Side-chain changes in a minibinder against a bacterial response regulator

The target was a bacterial response regulator, a type of protein that relays signals in two-component systems.

Target sequence: MPHLSSMDSTRRSYIAIIDDDESVCRSMSRLLRAAHLHPVSYPSAEALLTDTKRPKFDCLVLDIQLPGMSGLDLRRRLSAFKDATPVVFITAHDDPEMRSQAEASGCAGYFRKTDSGAEVLAAIRRTIGVDDPERSKSGERPVADLRMSKAPPRKPG

The site combined helical surface with neighbouring loops, and the binder was a helical miniprotein of 63 residues.

Starting binder: QKSDWYFAFMFTEAVEKFRKKFGDTEETKKYEKALKKYLESDDDEDDDEYARLYLEIEKIISQ

In silico complex, binder last:
Amino acid sequence: MPHLSSMDSTRRSYIAIIDDDESVCRSMSRLLRAAHLHPVSYPSAEALLTDTKRPKFDCLVLDIQLPGMSGLDLRRRLSAFKDATPVVFITAHDDPEMRSQAEASGCAGYFRKTDSGAEVLAAIRRTIGVDDPERSKSGERPVADLRMSKAPPRKPG
Amino acid sequence: QKSDWYFAFMFTEAVEKFRKKFGDTEETKKYEKALKKYLESDDDEDDDEYARLYLEIEKIISQ
């Protein structure tokens, strides 16, 4: 059967950016557009949740420390709605407790706002990969690739 | 301009890494001039050209 419905790989990749800092929203949008992605910015979790015209997002770039509903609260809310959209967290204040909670909630990445924007972009691209069903599905691995990841045991001494 | 601190930080860092890796070349001077122009511009300029330069620099650095 032709893959008519699976041909939507040509559609635009939409990235939500949720951050109350206007500079972060503008900067990330600038970077994402230069990478041929389609950003939509929100100044709060509530703004995202109430946008009835939002596209289906392929990834959320989410500030953890938002006023009102926090980024972790938003992640939890989306999970309760069975929204599996991947989340990359960003934060101005890298706190081990916040990192632990973010990772426990399941995330595609966790970055400080001082980290390289190219690294953040690489994580986003890896997460939304246009032709990366193994990443999103975790299905079968080719048998030949198993040899690539193996190393012989080291000899003692 | 200053309200875009996040991109300004990224672009500055990329140009500094380029200078460390390649030294004072004509390409380094070009990127430093572009960075200076960006930092001196007003926030009214919503120009993706600087972001494309940033990504170009980071690609070259990663080679």
């Amino acid at each position: 059967m032709p893959h008519l419905s699976s041909m939507d790989s040509t559609r635009r990749s939409y990235i939500a950016i949720i951050d109350d800092d206007e500079s972060v929203c503008r900067s990330m949008s600038r970077l994402l557009r230069a990478a041929h992605l389609h950003p939509v910015s929100y100044p709060s979790a509530e703004a995202l949740l109430t946008d009835t015209k939002r596209p289906k997002f392929d990834c959320l770039v989410l500030d953890i420390q938002l006023p009102g509903m926090s980024g972790l609260d938003l992640r939890r809310r989306l999970s309760a709605f069975k929204d599996a959209t991947p989340v990359v967290f960003i934060t101005a204040h890298d706190d081990p407790e916040m990192r632990s909670q973010a990772e426990a909630s399941g995330c595609a990445g966790y970055f400080r706002k001082t980290d390289s924007g190219a690294e953040v972009l690489a994580a986003i691209r890896r997460t939304i990969g246009v032709d990366d069903p193994e990443r999103s599905k975790s299905g079968e691995r080719p048998v030949a690739d198993l040899r690539m990841s193996k190393a012989p045991p080291r000899k003692p001494g | 301009q200053k309200s875009d601190w996040y991109f300004a930080f990224m672009f500055t860092e990329a140009v500094e890494k380029f200078r460390k890796k390649f030294g004072d070349t004509e390409e380094t001077k070009k990127y430093e001039k572009a960075l200076k122009k960006y930092l001196e511009s007003d926030d009214d300029e919503d120009d993706d050209e600087y972001a494309r330069l940033y990504l170009e620099i980071e690609k070259i650095i990663s080679q």

On the target, the site included a helical stretch from S23 to A34, the loop from K113 to S116, and G117, A118 and L121 in the helix after it. All structures and outcomes were computed rather than measured, with each effect judged by comparing predicted interfaces. Every trial began from the best design so far, called the current lead.

Trial 1 changed D to Y at position 4, in the binder's opening loop. Following this change, the binder was predicted to hold the target less tightly. D4 had rested against target R26 and formed a salt bridge with R30, whereas tyrosine found no steady partner. Binder W5 and Y6 also lost their backbone hydrogen bonds to target S23, suggesting that the ring disturbed its neighbours.

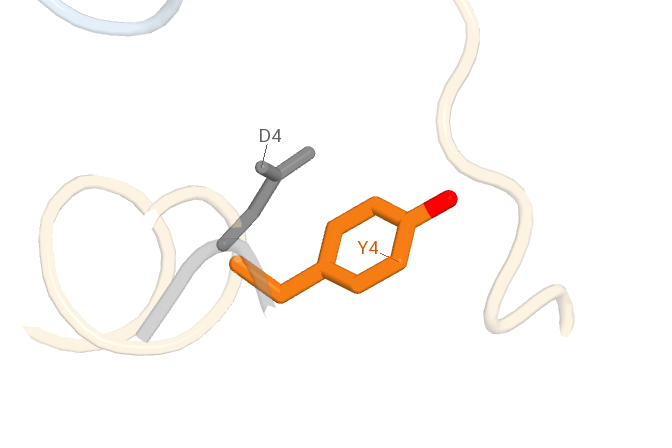
D to Y at position 4, with the old side chain (gray) laid onto the pose of the new (orange) and no target residue (blue elsewhere) near enough to draw. In every panel, a dashed line is a polar contact in that particular model; the text counts only contacts that most of the models share.

In trial 2, Y to R at position 54 made a far looser binder in the prediction. From the binder's third helix, Y54 had lain against target L31 and G117 and hydrogen-bonded to the G117 backbone. The variant could not be placed reliably. A flexible, charged side chain was probably a poor substitute for a ring on this nonpolar patch.

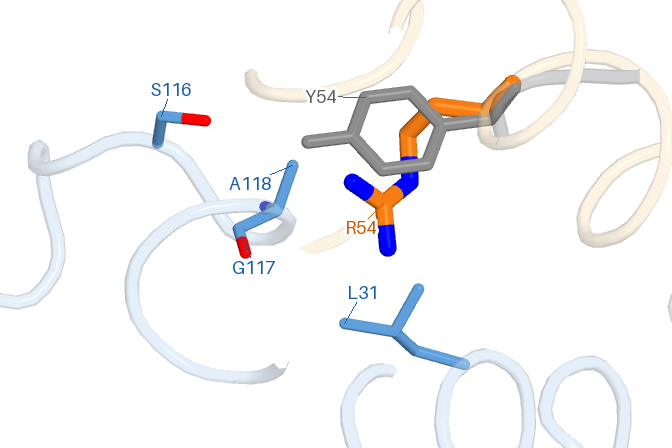
Y to R at position 54, laid onto the earlier pose, with target L31, S116, G117 and A118.

Trial 3 changed E to R at position 58, and its computed effect was to weaken binding greatly. E58, a turn further along the third helix, had contacted target A118, and the variant had no dependable pose. A118 lies at the start of a helix, an environment that generally favors acids, so a long positive side chain may have been mismatched there.

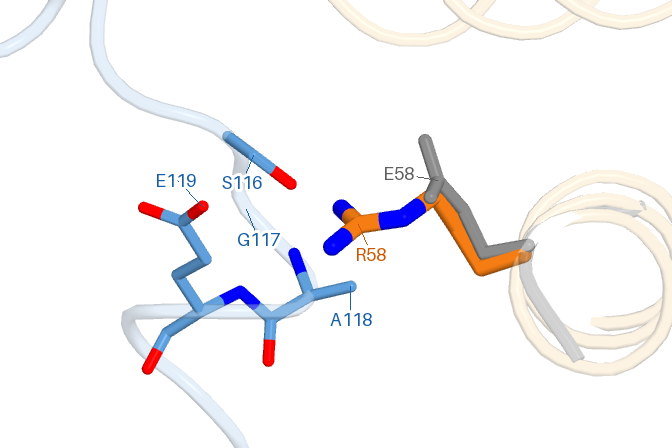
E to R at position 58, laid onto the earlier pose, with target S116 through E119.

Following Y to R at position 6 in trial 4, the binder was expected to bind about as tightly as the current lead. Y6, in the first helix, had covered target V24, S27 and K113. Arginine lay along S23, V24 and S27 and hydrogen-bonded to S27 and the K113 backbone. This may have offset the backbone hydrogen bonds lost here and at binder W5 and F7. The change was not kept.

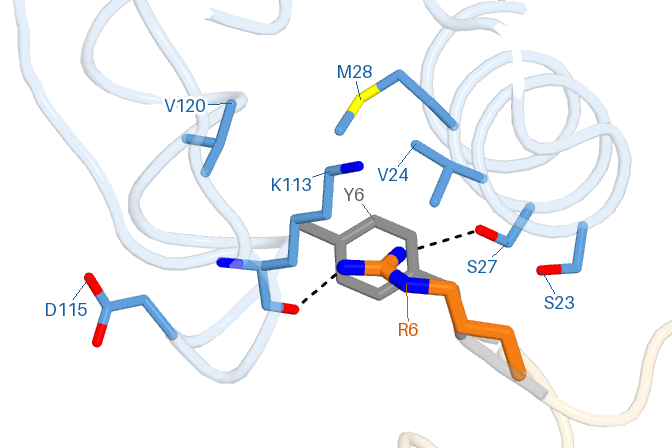
Y to R at position 6, with target residues including S23, V24, S27 and K113.

Trial 5 paired D to E at position 43 with A to N at position 51, giving a much looser binder as modelled. The loop residue D43 had only grazed target R26, while A51, in the third helix, had sat against target R30 and L31. No reliable pose emerged. Crowding at position 51 was a plausible cause, but the two changes were not separated.

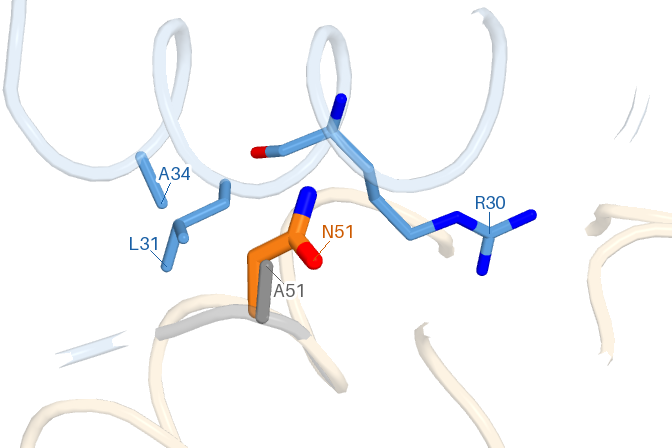
A to N at position 51, laid onto the earlier pose, with target R30, L31 and A34.

In trial 6, the predicted effect of Y to A at position 50 was to weaken binding. Neither residue made steady contact with the target, but binder D48 lost its salt bridge to target R33. The tyrosine may have supported the third helix and the loop before it from within the binder.

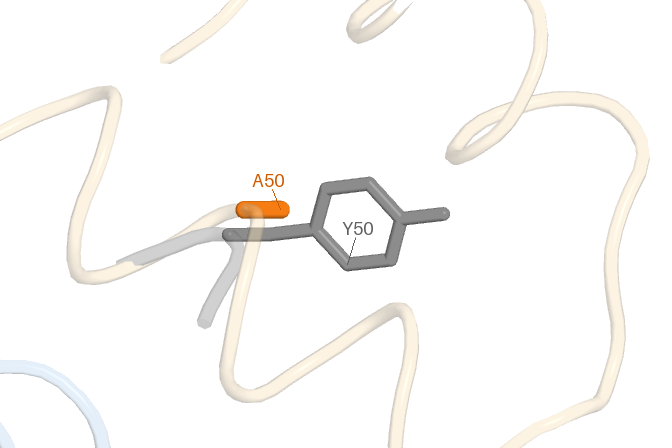
Y to A at position 50, with the old binder laid onto the new pose and no target residue in range.

Following A to D at position 51 in trial 7, the binder was predicted to bind far less tightly. Where alanine had fitted against target R30 and L31, aspartate left no trustworthy pose. Despite the nearby arginine, a larger, charged group was probably costly to bury in that space.

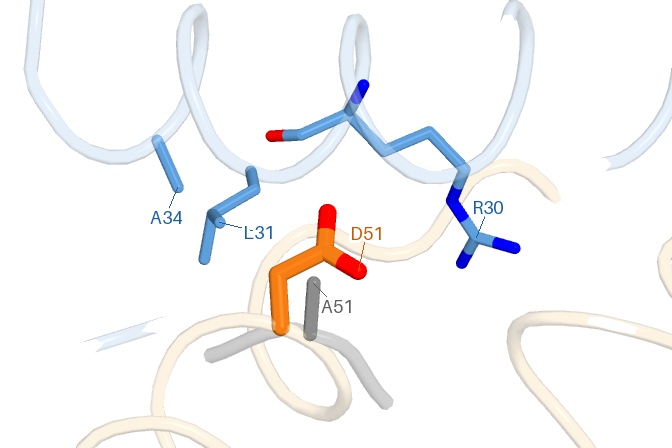
A to D at position 51, with target R30, L31 and A34.

In trial 8, R to K at position 19 made a tighter binder in the prediction, and the variant became the current lead. Neither side chain at this first-helix position touched the target steadily, so the contacts did not explain the gain.

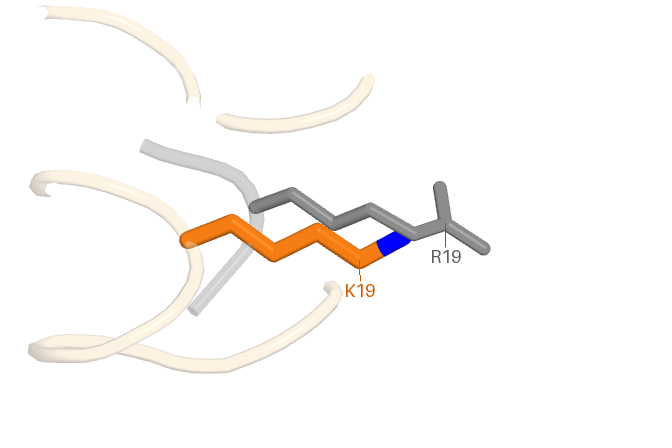
R to K at position 19, with no target residue near enough to draw.

Trial 9 changed D to E at position 46. Its computed effect was to strengthen binding, and it was carried forward. The loop residue D46 had formed a salt bridge with target R30, whereas E46 had no steady partner. Binder D48 switched its salt bridge from target R33 to R30. Binder L55 and K59 gained contacts with target A34 and E134 respectively, while binder A51 left target L31. Any benefit seemed to come through this rearrangement.

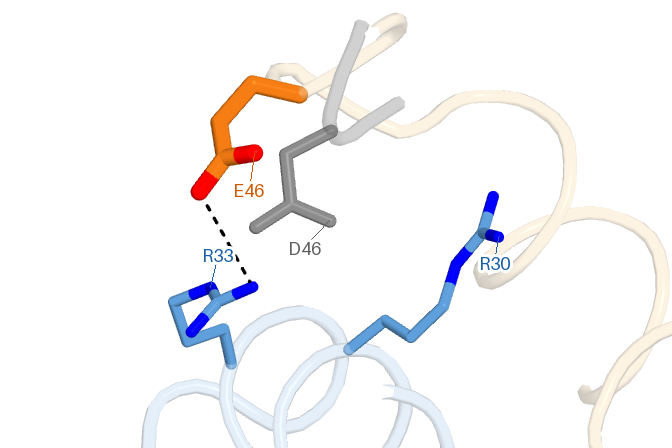
D to E at position 46, with target R30 and R33.

Following M to L at position 10 in trial 10, predicted binding stayed about level with the current lead, and the change was set aside. M10, in the first helix, had pressed against target L31. Leucine only brushed L31, K113, D115 and G117. The pose shifted, binder Y54 lost a hydrogen bond to the target A118 backbone, and binder K59 left target E134, all without evident cost.

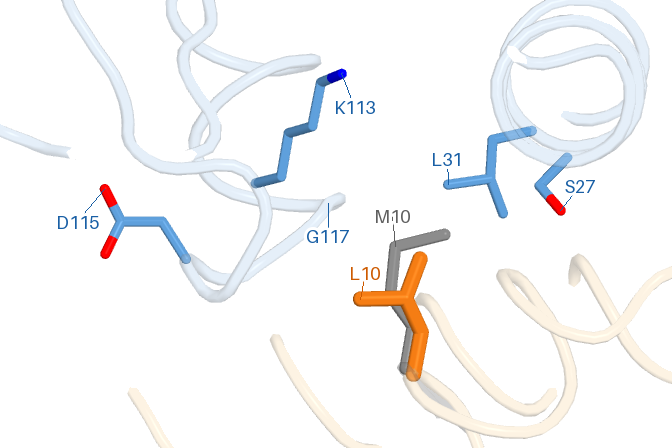
M to L at position 10, with target S27, L31, K113, D115 and G117.

In trial 11, R to K at position 52 made the binder neither tighter nor looser as modelled, and was not adopted. Both side chains just reached target A34 from the third helix, consistent with a peripheral position that accepted either positive residue.

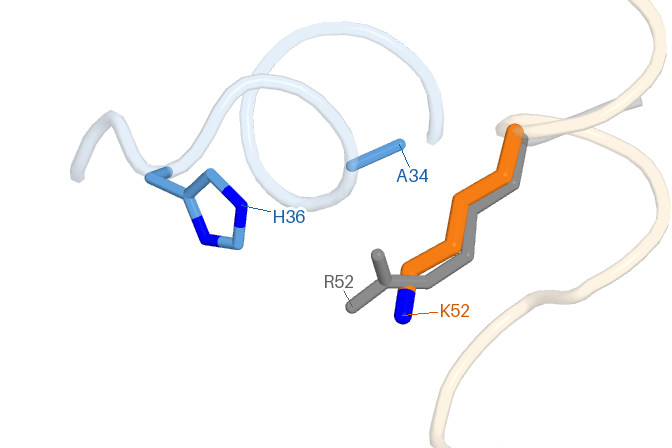
R to K at position 52, with target A34 and H36.

Trial 12 combined M to L at position 10 with E to K at position 16. Their predicted effect was to strengthen binding, and both entered the current lead. Leucine again traded firm contact with target L31 for light touches, with the same losses at binder Y54 and K59. Position 16, in the first helix, had no steady target contact before or after. Since leucine alone had been neutral, the gain pointed to K16, by itself or together with L10, though no contact accounted for it.

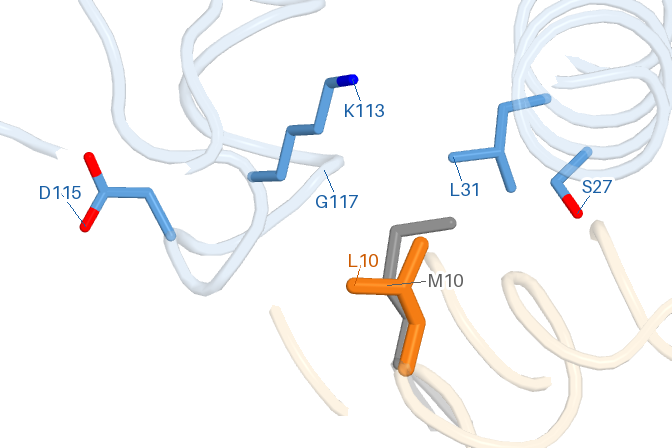
M to L at position 10, beside target S27, L31, K113, D115 and G117.

Following E to D at position 58 in trial 13, the binder was expected to bind less tightly. E58 had hydrogen-bonded to target S116 and rested on A118. Aspartate kept both contacts and added hydrogen bonds to the target backbone at G117 and A118, so the contacts alone did not explain the loss. The shorter side chain may have reached these partners only with strain.

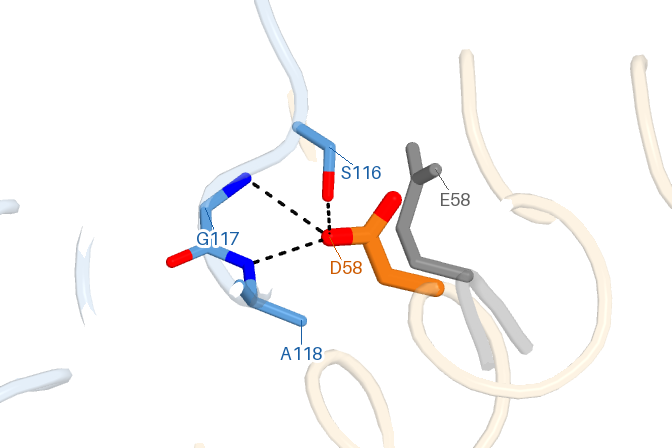
E to D at position 58, with target S116, G117 and A118.

In trial 14, F to Y at position 9 and A to E at position 51 together made a far looser binder in the prediction. F9, in the first helix, had leaned on target T114, and A51 on target R30. The variant's placement was uncertain. The result resembled that of aspartate at position 51, but the new hydroxyl at position 9 could also have contributed.

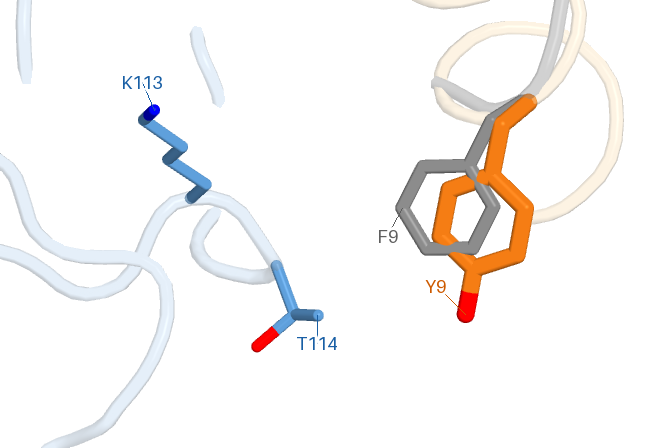
F to Y at position 9, laid onto the earlier pose, with target K113 and T114.

Trial 15 changed D to H at position 4, which left computed binding about as it was. In the current lead, D4 hydrogen-bonded to target S23 and S27 and paired with R30. Histidine only skimmed S23 and R26, but binder D43 gained a salt bridge to target R30, perhaps compensating. D4 was retained.

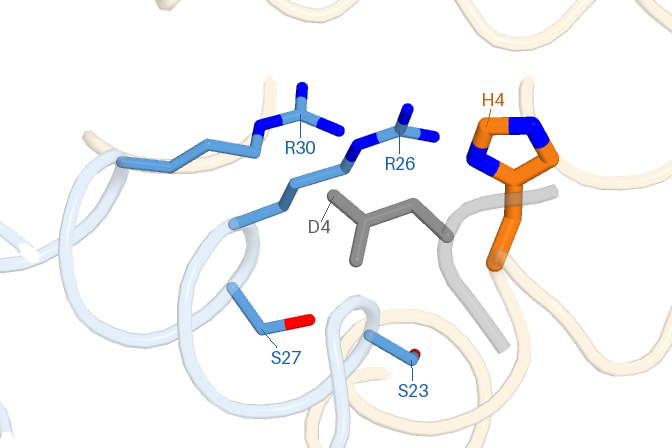
D to H at position 4, with target S23, R26, S27 and R30.

Following D to W at position 4 in trial 16, the binder was predicted to bind much less tightly. Tryptophan gave up the aspartate's hydrogen bonds and salt bridge for a glancing contact with target S23, and no replacement bridge appeared. Taken with tyrosine and histidine, this suggested that the position could tolerate a small polar ring but not a bulky one.

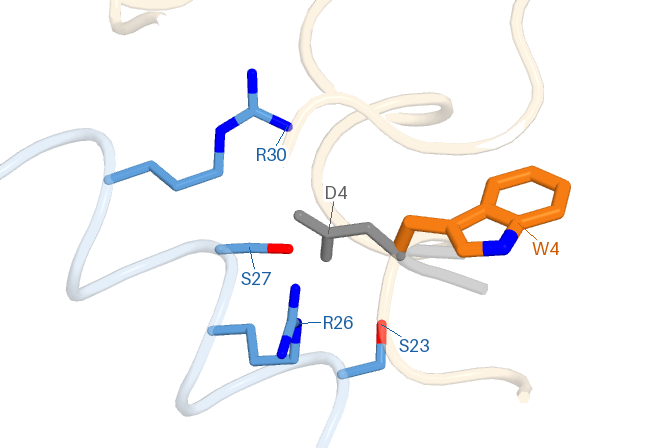
D to W at position 4, with target S23, R26, S27 and R30.

In trial 17, L to M at position 55 made a looser binder as modelled. From the third helix, leucine had contacted target L31, A118 and L121, while methionine kept only L121. The branched side chain apparently filled this nonpolar patch better than the linear one.

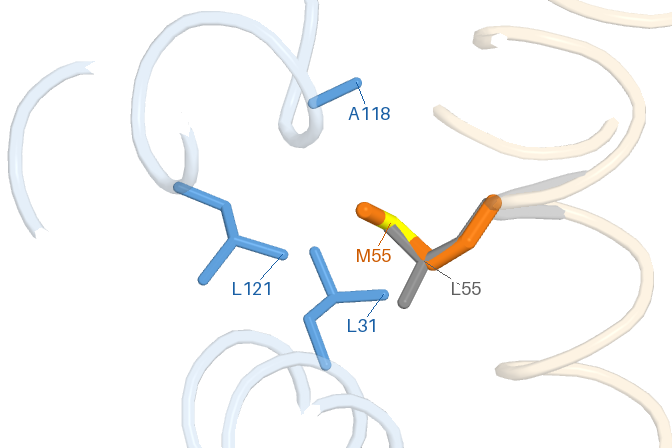
L to M at position 55, with the old binder laid onto the new pose beside target L31, A118 and L121.

Trial 18 combined L to Q at position 10 with A to G at position 51, and the predicted effect was to weaken binding. Glutamine replaced leucine's light contacts with hydrogen bonds to the target backbone at D115 and G117. Glycine lost alanine's hold on target R30 and only grazed R30, L31 and A34. Binder S3 and Y54 gained hydrogen bonds, but binder Y38 lost its bond to target R30 and binder L55 left target A118. Lost packing or a more flexible third helix may have outweighed the new bonds, although neither change was tested alone.

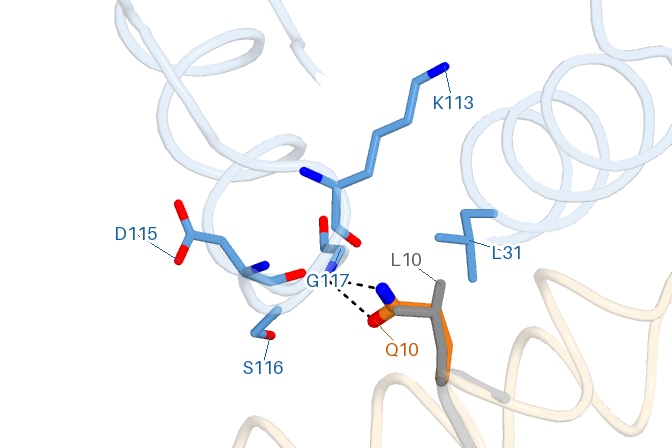
L to Q at position 10, with target L31, K113, D115, S116 and G117.

The best design was the one from trial 12, predicted to bind far better than the start and with a confidently modelled interface. It carried M to L at position 10, E to K at position 16, R to K at position 19 and D to E at position 46.

Final binder: QKSDWYFAFLFTEAVKKFKKKFGDTEETKKYEKALKKYLESDDDEEDDEYARLYLEIEKIISQ

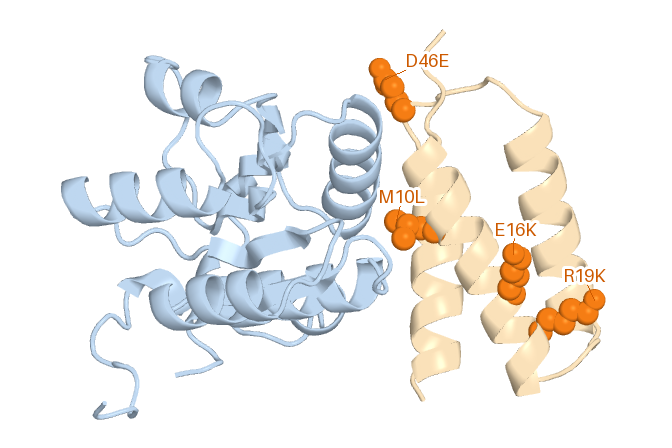
The final complex, with the target pale blue, the binder pale orange and the side chains that differ from the start as orange spheres.

The predictions favored keeping the central contacts intact, since the gains came from residues with little or no final contact with the target. At the start of the binder's first helix, the aromatic W5, Y6, F7 and F9 covered the target surface from D21 to L31, along with K113 and T114, and position 6 also accepted arginine. Target R30 was held by the binder acids D4 and D48 and a hydrogen bond from Y38. Position 4 suited aspartate or histidine, but not tyrosine or tryptophan.

Along the binder's third helix, the predictions favored a small alanine at position 51 against target R30, tyrosine at 54 over target L31 and G117, branched leucine at 55 among target L31, A118 and L121, and glutamate at 58 beside target S116. They argued against an acid at position 51, arginine at 54 or 58, methionine at 55, a shorter acid at 58, and trimming Y50 to alanine, even though that residue made no steady contact with the target.